Design review of an antibody Fv against a DUF433 domain-containing protein from Myxococcia

Target sequence: MSGLPPVRVMHPHIELKAEDGAPFVRGTRIAVRRLYAWHKGGTSVETLLRRYPTLGPARLFDALAFAYDNLDLVEADLARERSLLAETDPDRPPAPMKQAKLPF

Starting Fv: VH: QVQLVQSGAEVKKPGSSVKVSCKVSGGTFSSYATNWVRQAPGQGLEWMGRIDPKDGETNYAQKFQGRVTITADESTSTAYMELSSLRSEDTAVYYCARSYEDYPFRIWGQGTMVTVSS VL: DIQMTQSPSSLSASVGDRVTITCQASQDIVFGVNWYQHKPGKAPNLLISDAKRLQTGVPSRFSGSGSGTHFTFTISSLQPEDIATYYCQHNIIDEPVTFGQGTKLEIK

Modelled complex:
């Protein structure tokens, strides 16, 4: 459980859950691993803002920046999620893993 | 092979409360939210609320706010749903279902019939 | 709250028929809806996730499609064991979960 790599760079809108060290957008149930996986897989920022309408661009961009500042942590958290899902929901794949160009 | 095993059927009088349990066996308890869904006769599925595993945070459907309390006991791997001020329209089968974040409800309990009658 | 409206509310069809059920959401369900089958005396059973992802062990006659606010569930060739009520559901993390009102499917 507590085998996640340490945070390298902390970000103001991100908090680590005390129970397992997973990074989340502060005060929400929105995991950084989720935003990162969807975005890395080709989902646009605009689509993510529609999916999480209360999130706002500041927190979304901060979460993505956190992921790139702390790739080993976020990738480990994704791997842990995959393990948990394989335990009880082996049919549920992770978010799409398609490489995409950033809009800018 | 994770299973959610619910407590047995209940018969209750109007104005009383019912507490239904949902025990997780064969798998991890604390990593998954427990959701409660009911179906009254002739009605569809109706989500009542959930308890999230990491901080014990609860979320309730507006319709049940103030009457429903969802709790968890990690030491027994059991979640509970308590519905108070029962009325005849609360007669329903009550299900627990587990979820991981925004993933669909794949694992469900067998259901608990609650009958509210005078 | 997001409202989920299914059509039709009930449907009678013959074995071998193509059956189509629709689900309309009051707002954009960006990653799509989930579809459940509910038979009397059993717990609901997940058939399709994220609009079109068929679950393992679910027969290929079941399919889903759609995006945005409009989603479709199809049984390509109805079988006797498909008698059930079918529900669409959204799974947006910051919203209360809601199900459609259900579509009761009967065999003629």
């Amino acid at each position: 459980m507590s085998g996640l790599p340490p945070v390298r760079v902390m970000h103001p809108h991100i908090e680590l859950k005390a129970e397992d060290g997973a990074p989340f957008v502060r005060g929400t149930r929105i995991a950084v691993r989720r935003l990162y996986a969807w975005h890395k897989g080709g989902t646009s920022v605009e689509t993510l803002l529609r999916r999480y309408p209360t999130l706002g661009p500041a927190r979304l961009f901060d979460a993505l920046a956190f992921a790139y500042d702390n790739l080993d942590l976020v990738e480990a958290d994704l791997a842990r999620e995959r393990s948990l899902l394989a335990e009880t929901d082996p049919d549920r794949p992770p978010a799409p893993m398609k490489q995409a160009k950033l809009p800018f | 092979q994770v299973q959610l095993v619910q407590s047995g059927a209940e018969v209750k009088k109007p104005g009383s409360s019912v507490k239904v349990s949902c025990k997780v066996s064969g798998g991890t308890f604390s990593s998954y939210a427990t959701n409660w869904v009911r179906q009254a006769p002739g009605q569809g599925l109706e989500w009542m609320g959930r308890i999230d595993p990491k901080d014990g945070e609860t979320n309730y459907a507006q319709k049940f706010q103030g009457r429903v309390t969802i709790t968890a006991d990690e030491s027994t791997s059991t979640a509970y749903m308590e519905l108070s001020s029962l009325r005849s329209e609360d007669t329903a089968v009550y299900y627990c279902a587990r979820s991981y974040e925004d993933y669909p409800f794949r694992i469900w309990g067998q259901g608990t019939m609650v009958t509210v009658s005078s | 709250d997001i409202q989920m409206t299914q059509s039709p509310s009930s449907l009678s069809a013959s074995v071998g028929d193509r059956v189509t059920i629709t689900c309309q959401a009051s707002q954009d369900i960006v990653f799509g809806v989930n579809w459940y089958q509910h038979k009397p005396g059993k717990a609901p059973n997940l058939l399709i996730s994220d609009a079109k992802r068929l679950q393992t062990g679910v027969p290929s006659r079941f399919s889903g499609s759609g995006s945005g606010t409009h989603f479709t569930f199809t049984i390509s060739s109805l079988q006797p064991e498909d008698i059930a009520t079918y529900y669409c559901q959204h799974n947006i993390i910051d919203e209360p979960v809601t199900f459609g009102q259900g579509t009761k499917l009967e065999i003629k």

The site combined an arginine-rich region (R29, R33, R34, R50, R51), an acidic patch at E19 and D20, and a helix carrying E81, L84, L85 and T88, with a loop beyond it. Binder residues are marked heavy or light, and unmarked residues are the target's. Numbering is sequential along each chain, not by an antibody scheme. Every structure and binding outcome here was computed, not measured.

The first candidate, heavy K54R+R106I, changed a CDR-H2 lysine that lay against E19 and paired with D20, and a CDR-H3 arginine that paired with D89 and D91. It was predicted to bind more tightly than the starting Fv and became the baseline. Heavy R54 kept the lysine's contacts despite nearing R29 and R33, while heavy I106 rested on T88 and D89. Light R53 picked up a salt bridge to D89, perhaps offsetting those lost. Neither edit could be credited alone.

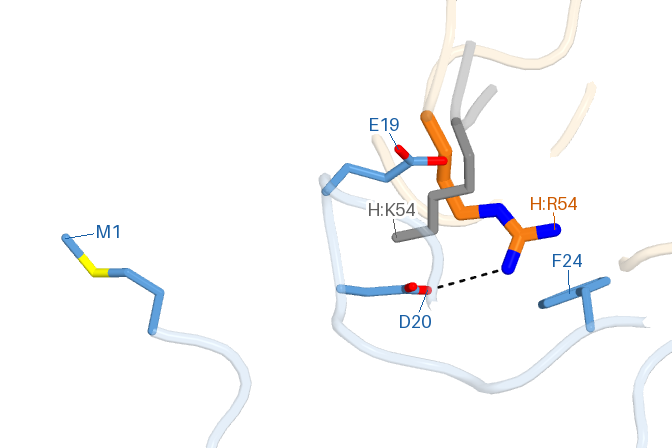
Heavy K54R near target E19, D20 and F24, with the old side chain gray, the new one orange and target residues blue. Only one of the repeated predictions is pictured each time, with dashes for its possible hydrogen bonds; the text follows the consensus of the predictions, so the two can differ.

Heavy D102H replaced the CDR-H3 aspartate that formed salt bridges with R34 and R51. Predicted binding was reduced. The histidine only leaned on R34, and neighboring heavy E101 lost its own bridge to that arginine. A largely neutral ring probably could not stand in for a carboxylate between positive charges.

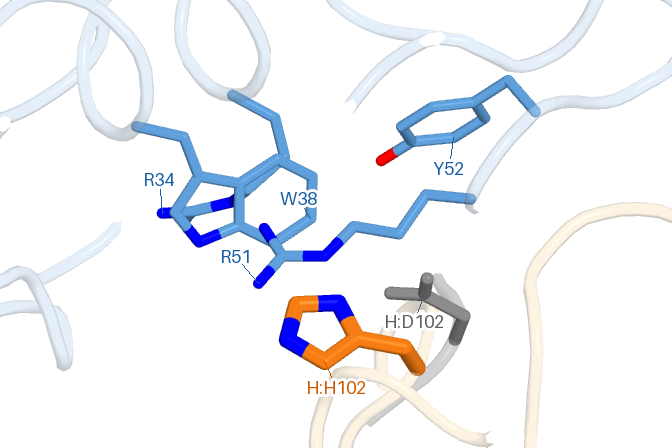
Heavy D102H with target R34, W38, R51 and Y52.

Heavy D102R reversed the charge of the same partner of R34 and R51. It scored far below the baseline, and the prediction gave no reliable binding arrangement. Repulsion from the target's arginines was a likely cause, possibly worsened by bulk.

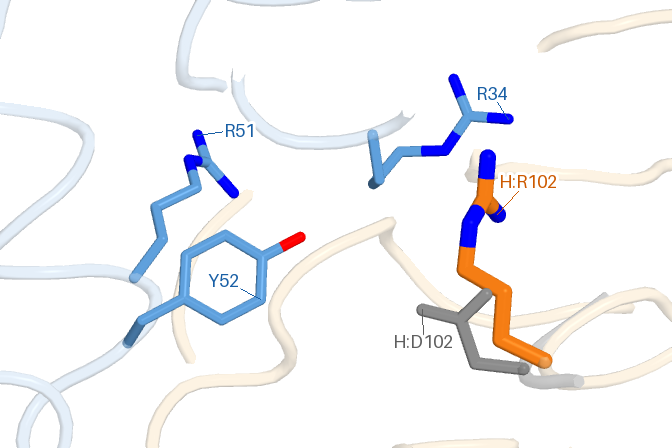
Heavy D102R with target R34, R51 and Y52.

Heavy Y103H altered the next CDR-H3 residue, a tyrosine that contacted R34, E81, L85 and R92 and hydrogen-bonded to E81. It came out ahead in the prediction and was carried forward. The histidine gave up R92 but hydrogen-bonded to both R34 and E81, suggesting that a compact ring able to donate and accept suited this spot. The Fv also shifted, bringing light D50 against W38 and light D94 into a salt bridge with R29.

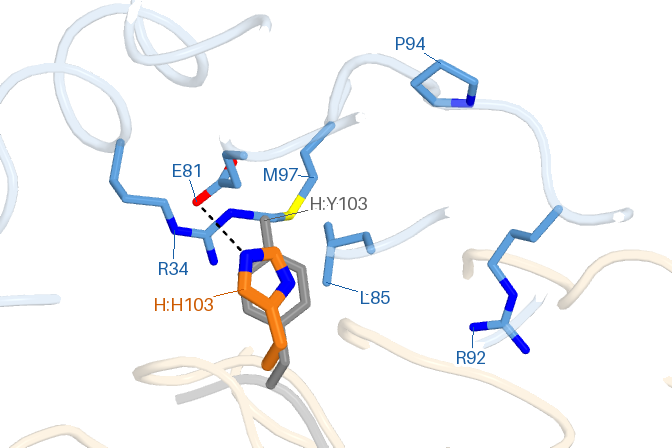
Heavy Y103H among target R34, E81, L85 and R92.

Heavy Y100H changed a CDR-H3 tyrosine that hydrogen-bonded to R33 and lay across E81, L84 and L85. Predicted binding was essentially unchanged, so the baseline stayed. The histidine bonded to R33 and E81 but left the leucines, and the polar gain may have balanced the lost hydrophobic contact.

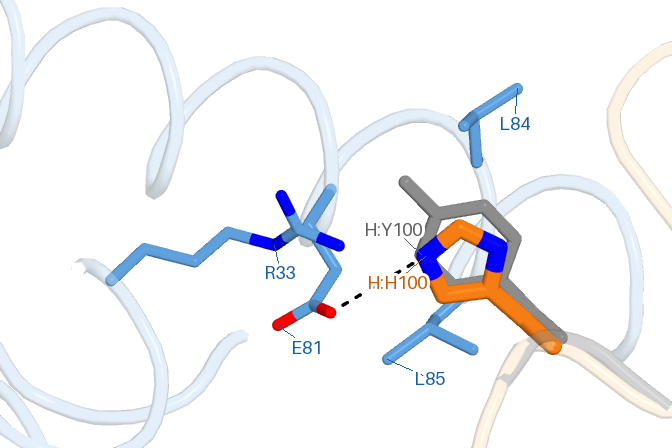
Heavy Y100H with target R33, E81, L84 and L85.

The next candidate combined heavy R54Y + light I93V. The arginine had touched E19 and paired with D20, and the CDR-L3 isoleucine had rested on R29 and I30. The pair was predicted to be severely damaging, with no dependable model of the complex. Losing the charge opposite D20 was a plausible cause, but the shorter valine could also have contributed.

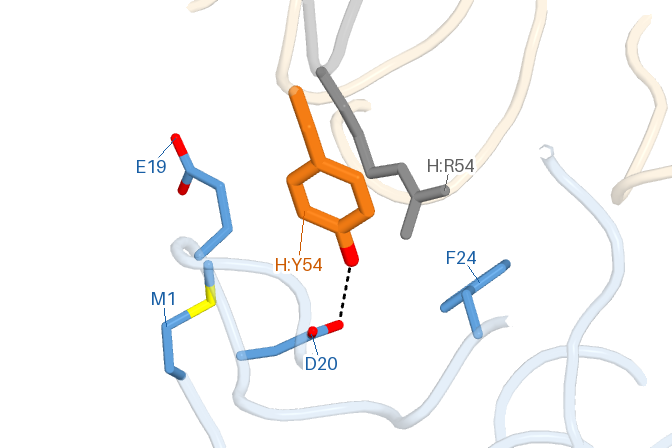
Heavy R54Y near target E19, D20 and F24.

Heavy Y100L returned to the tyrosine that bonded to R33 and covered E81, L84 and L85. It was predicted to bind more tightly and became the baseline. The leucine only grazed R33 and E81, so its own contacts did not explain the gain. The Fv moved, setting heavy R50 against R29 and heavy R54 against K17 and F24. The tyrosine's hydrogen bond appeared dispensable, and removing the ring may have allowed a better overall fit.

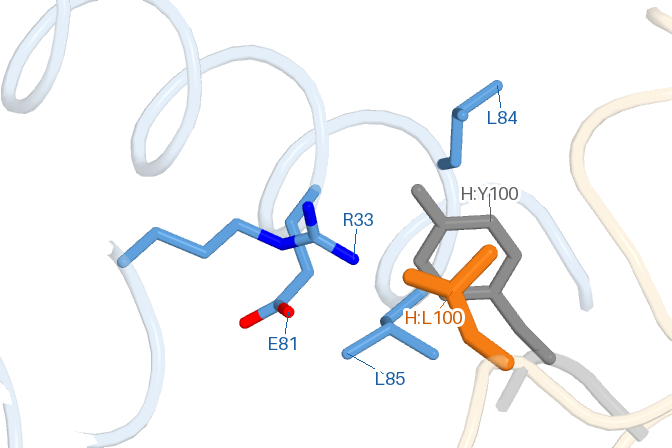
Heavy Y100L with target R33, E81, L84 and L85.

Heavy S31N + light D50N changed a CDR-H1 serine that hydrogen-bonded to D20 and a CDR-L2 aspartate that lay against W38. This candidate came out far behind in the prediction. Heavy N31 sat on L84 instead, light N50 scarcely reached W38, and the Fv shifted, losing the hydrogen bonds from heavy E101 to R29 and heavy D102 to Y52. Disturbing CDR-H3 may have been the cost, though either edit could have caused it.

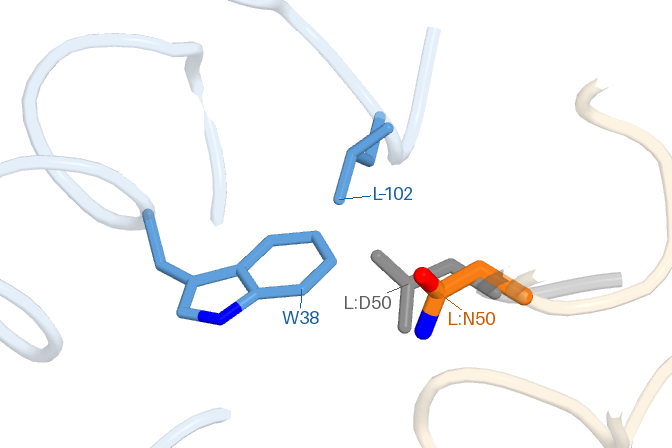
Light D50N beside target W38 and L102.

Light G32N+E95Y changed residues in CDR-L1 and CDR-L3 that had no steady contact with the target. Predicted binding was improved, and both edits joined the baseline. Light N32 lay against R51 and light Y95 against P53, a favorable type of pairing between aromatic and proline rings. As the Fv resettled, light I92 also reached P53 and light D94 reached T54. The broader light-chain footprint probably helped, although the edits were not tested separately.

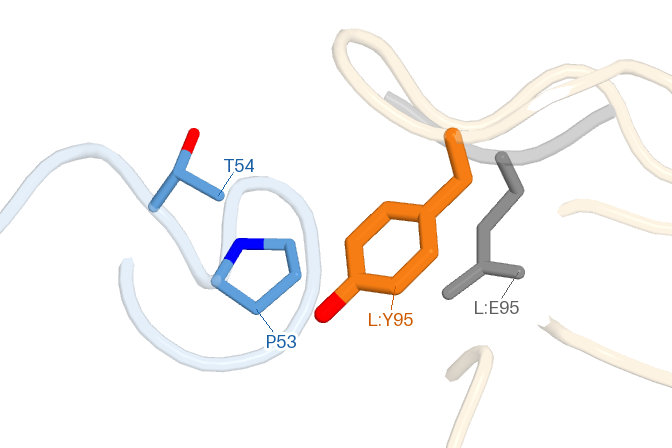
Light E95Y beside target P53 and T54.

Light D28P removed the CDR-L1 aspartate that formed a salt bridge with R50. It was predicted to bind more weakly. The proline made no lasting contact, and light F31 left W38 and R51. New contacts near the target's C-terminus apparently did not compensate for the lost charge pair and a possibly altered loop shape.

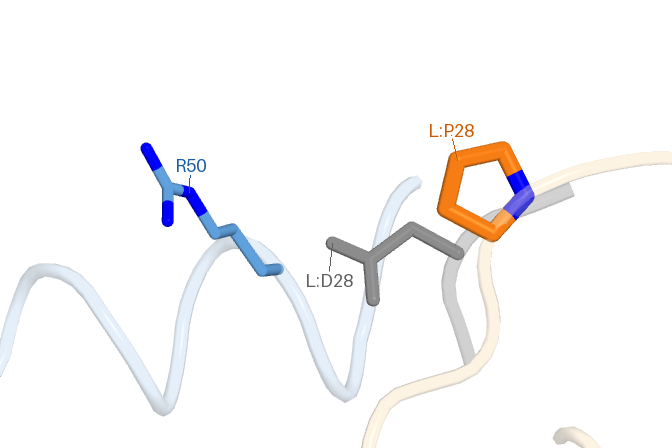
Light D28P beside target R50.

Heavy P53N+D102S replaced a CDR-H2 proline that brushed E19 and the aspartate that now bonded to Y52 as well as R34 and R51. Predicted binding was greatly reduced. Neither new residue held a contact, and heavy R54 left K17 and F24. The missing carboxylate fitted the earlier losses at heavy 102, but removing the proline may have added to the damage.

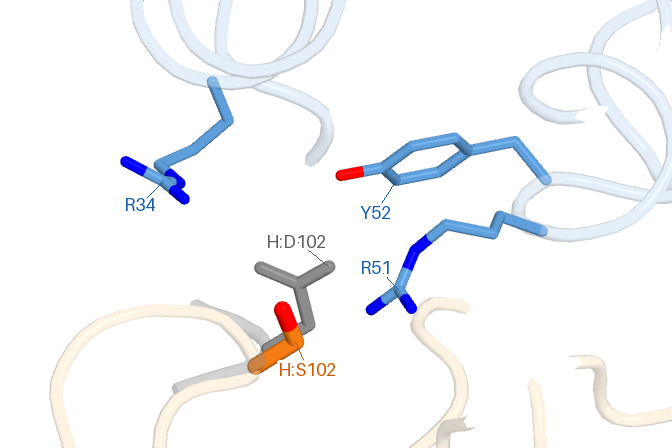
Heavy D102S with target R34, R51 and Y52.

Light I92P changed the CDR-L3 isoleucine resting on P53. It was predicted to be tolerated, with no clear gain, and was not kept. The proline only skimmed R29, while the backbone of light I93 gained a hydrogen bond to that residue, possibly an even trade.

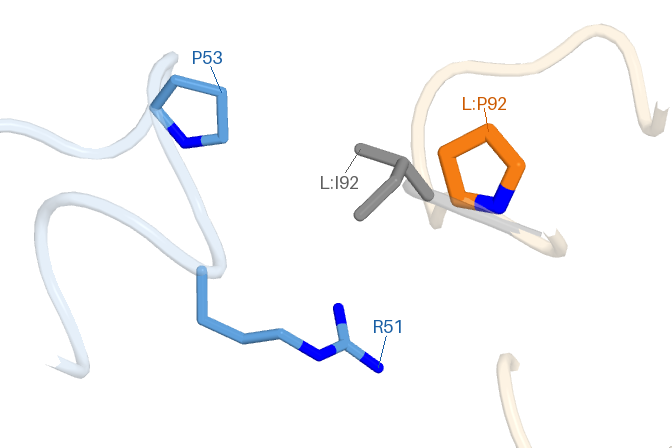
Light I92P near target R51 and P53.

Light D94V replaced the CDR-L3 aspartate that touched and hydrogen-bonded to T54. It scored far below the baseline in the prediction. The valine hardly met P53, and across the interface heavy R50 and heavy R54 lost their packing on R29, K17 and F24. The bond to T54, which valine's side chain cannot make, may have helped orient the whole Fv.

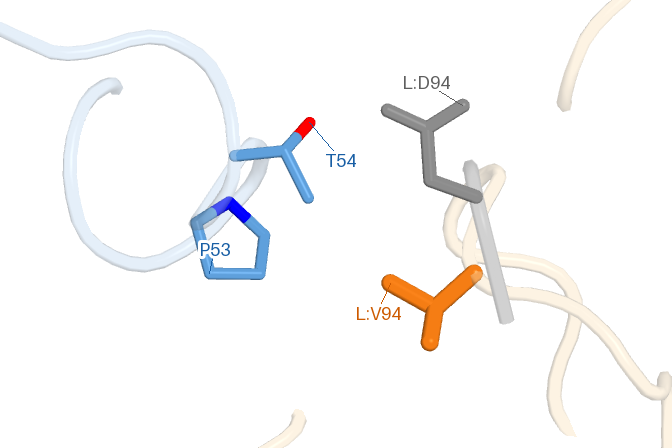
Light D94V beside target P53 and T54.

Heavy D102Q put a longer, neutral amide in place of the aspartate bound to R34, R51 and Y52. It was predicted to bind much more weakly. The glutamine still touched R34 and hydrogen-bonded to Y52, and light D50 took up a salt bridge with R51. Since these did not rescue it, negative charge at heavy 102 itself seemed to matter more than hydrogen bonding.

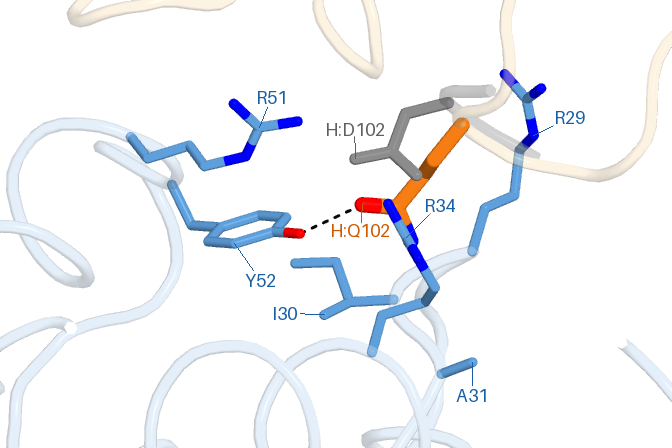
Heavy D102Q with target R29, R34, R51 and Y52.

Heavy D102G + light Q55L removed that same aspartate side chain and changed a CDR-L2 glutamine that brushed R92. The pair fell far behind in the prediction. The glycine made only faint contact with R34 and R51, while the leucine stayed as marginal as the glutamine. The lost aspartate was the likelier cause, given the other variants there.

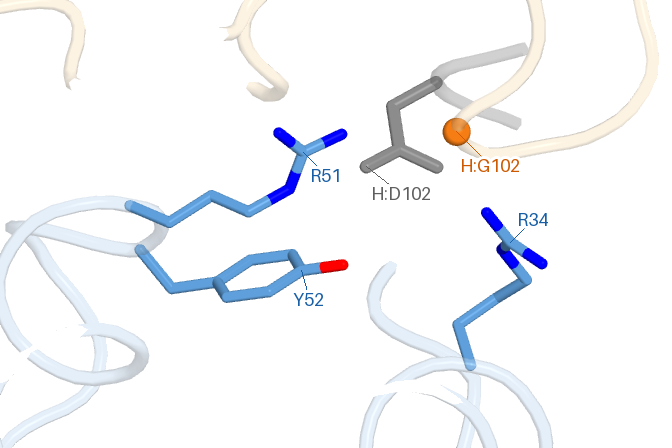
Heavy D102G with target R34, R51 and Y52.

Heavy S31Y enlarged the CDR-H1 serine, which by then rested on L84. Predicted binding stayed about level, and the baseline was retained. The tyrosine reached D20 and R80 as well as L84, so there seemed to be room for a ring but little reward for it.

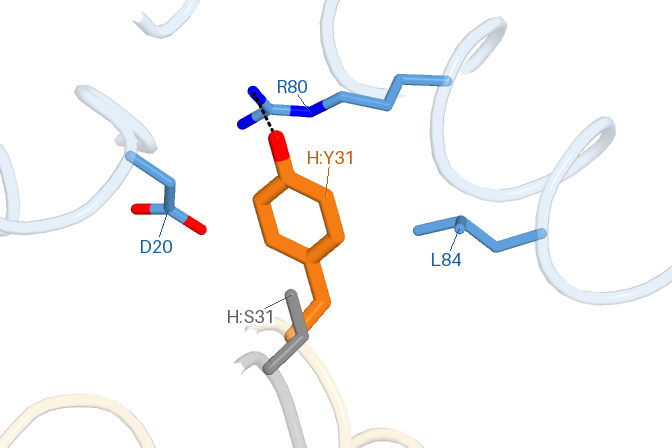
Heavy S31Y with target D20, R80 and L84.

The best design carried heavy K54R+Y100L+Y103H+R106I and light G32N+E95Y. It was predicted to bind far more tightly than the starting Fv, and its interface was modelled with confidence.

Best Fv: VH: QVQLVQSGAEVKKPGSSVKVSCKVSGGTFSSYATNWVRQAPGQGLEWMGRIDPRDGETNYAQKFQGRVTITADESTSTAYMELSSLRSEDTAVYYCARSLEDHPFIIWGQGTMVTVSS VL: DIQMTQSPSSLSASVGDRVTITCQASQDIVFNVNWYQHKPGKAPNLLISDAKRLQTGVPSRFSGSGSGTHFTFTISSLQPEDIATYYCQHNIIDYPVTFGQGTKLEIK

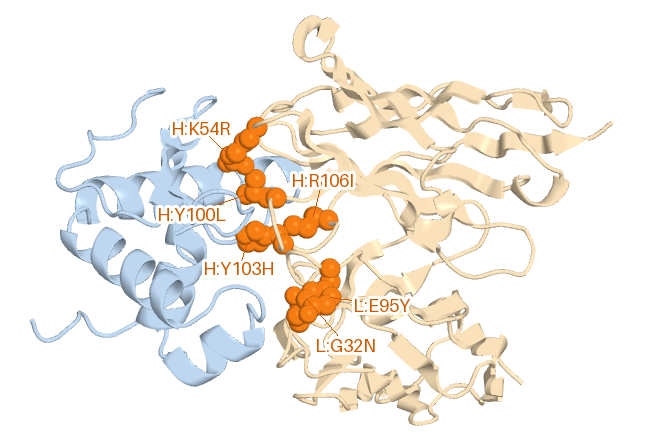
The whole final complex, with the target pale blue, the binder pale orange and side chains that differ from the start as orange spheres.

Above all, the predictions favored acidic side chains facing the target's arginines. The clearest was aspartate at heavy 102, bound to R34, R51 and Y52, where every candidate carrying a neutral or positive replacement lost ground. Light D28 opposite R50 was also worth keeping, as was light D94 for its hydrogen bond to T54. Heavy D52 and heavy E101 paired with R29 and R33 in the best model but were never varied.

Along the helix bearing E81, L84 and L85, the predictions preferred smaller residues to the original tyrosines: polar histidine at heavy 103, and hydrophobic leucine at heavy 100, which lay on all three in the best model. With less certainty, because the edits came in pairs, they favored arginine at heavy 54 facing D20, isoleucine at heavy 106, asparagine at light 32 against R51 and tyrosine at light 95 against P53. Heavy 31 accepted tyrosine and light 92 accepted proline without benefit. The changes to avoid were those that gave up the aspartates at heavy 102, light 28 or light 94, along with the combinations heavy R54Y + light I93V and heavy S31N + light D50N.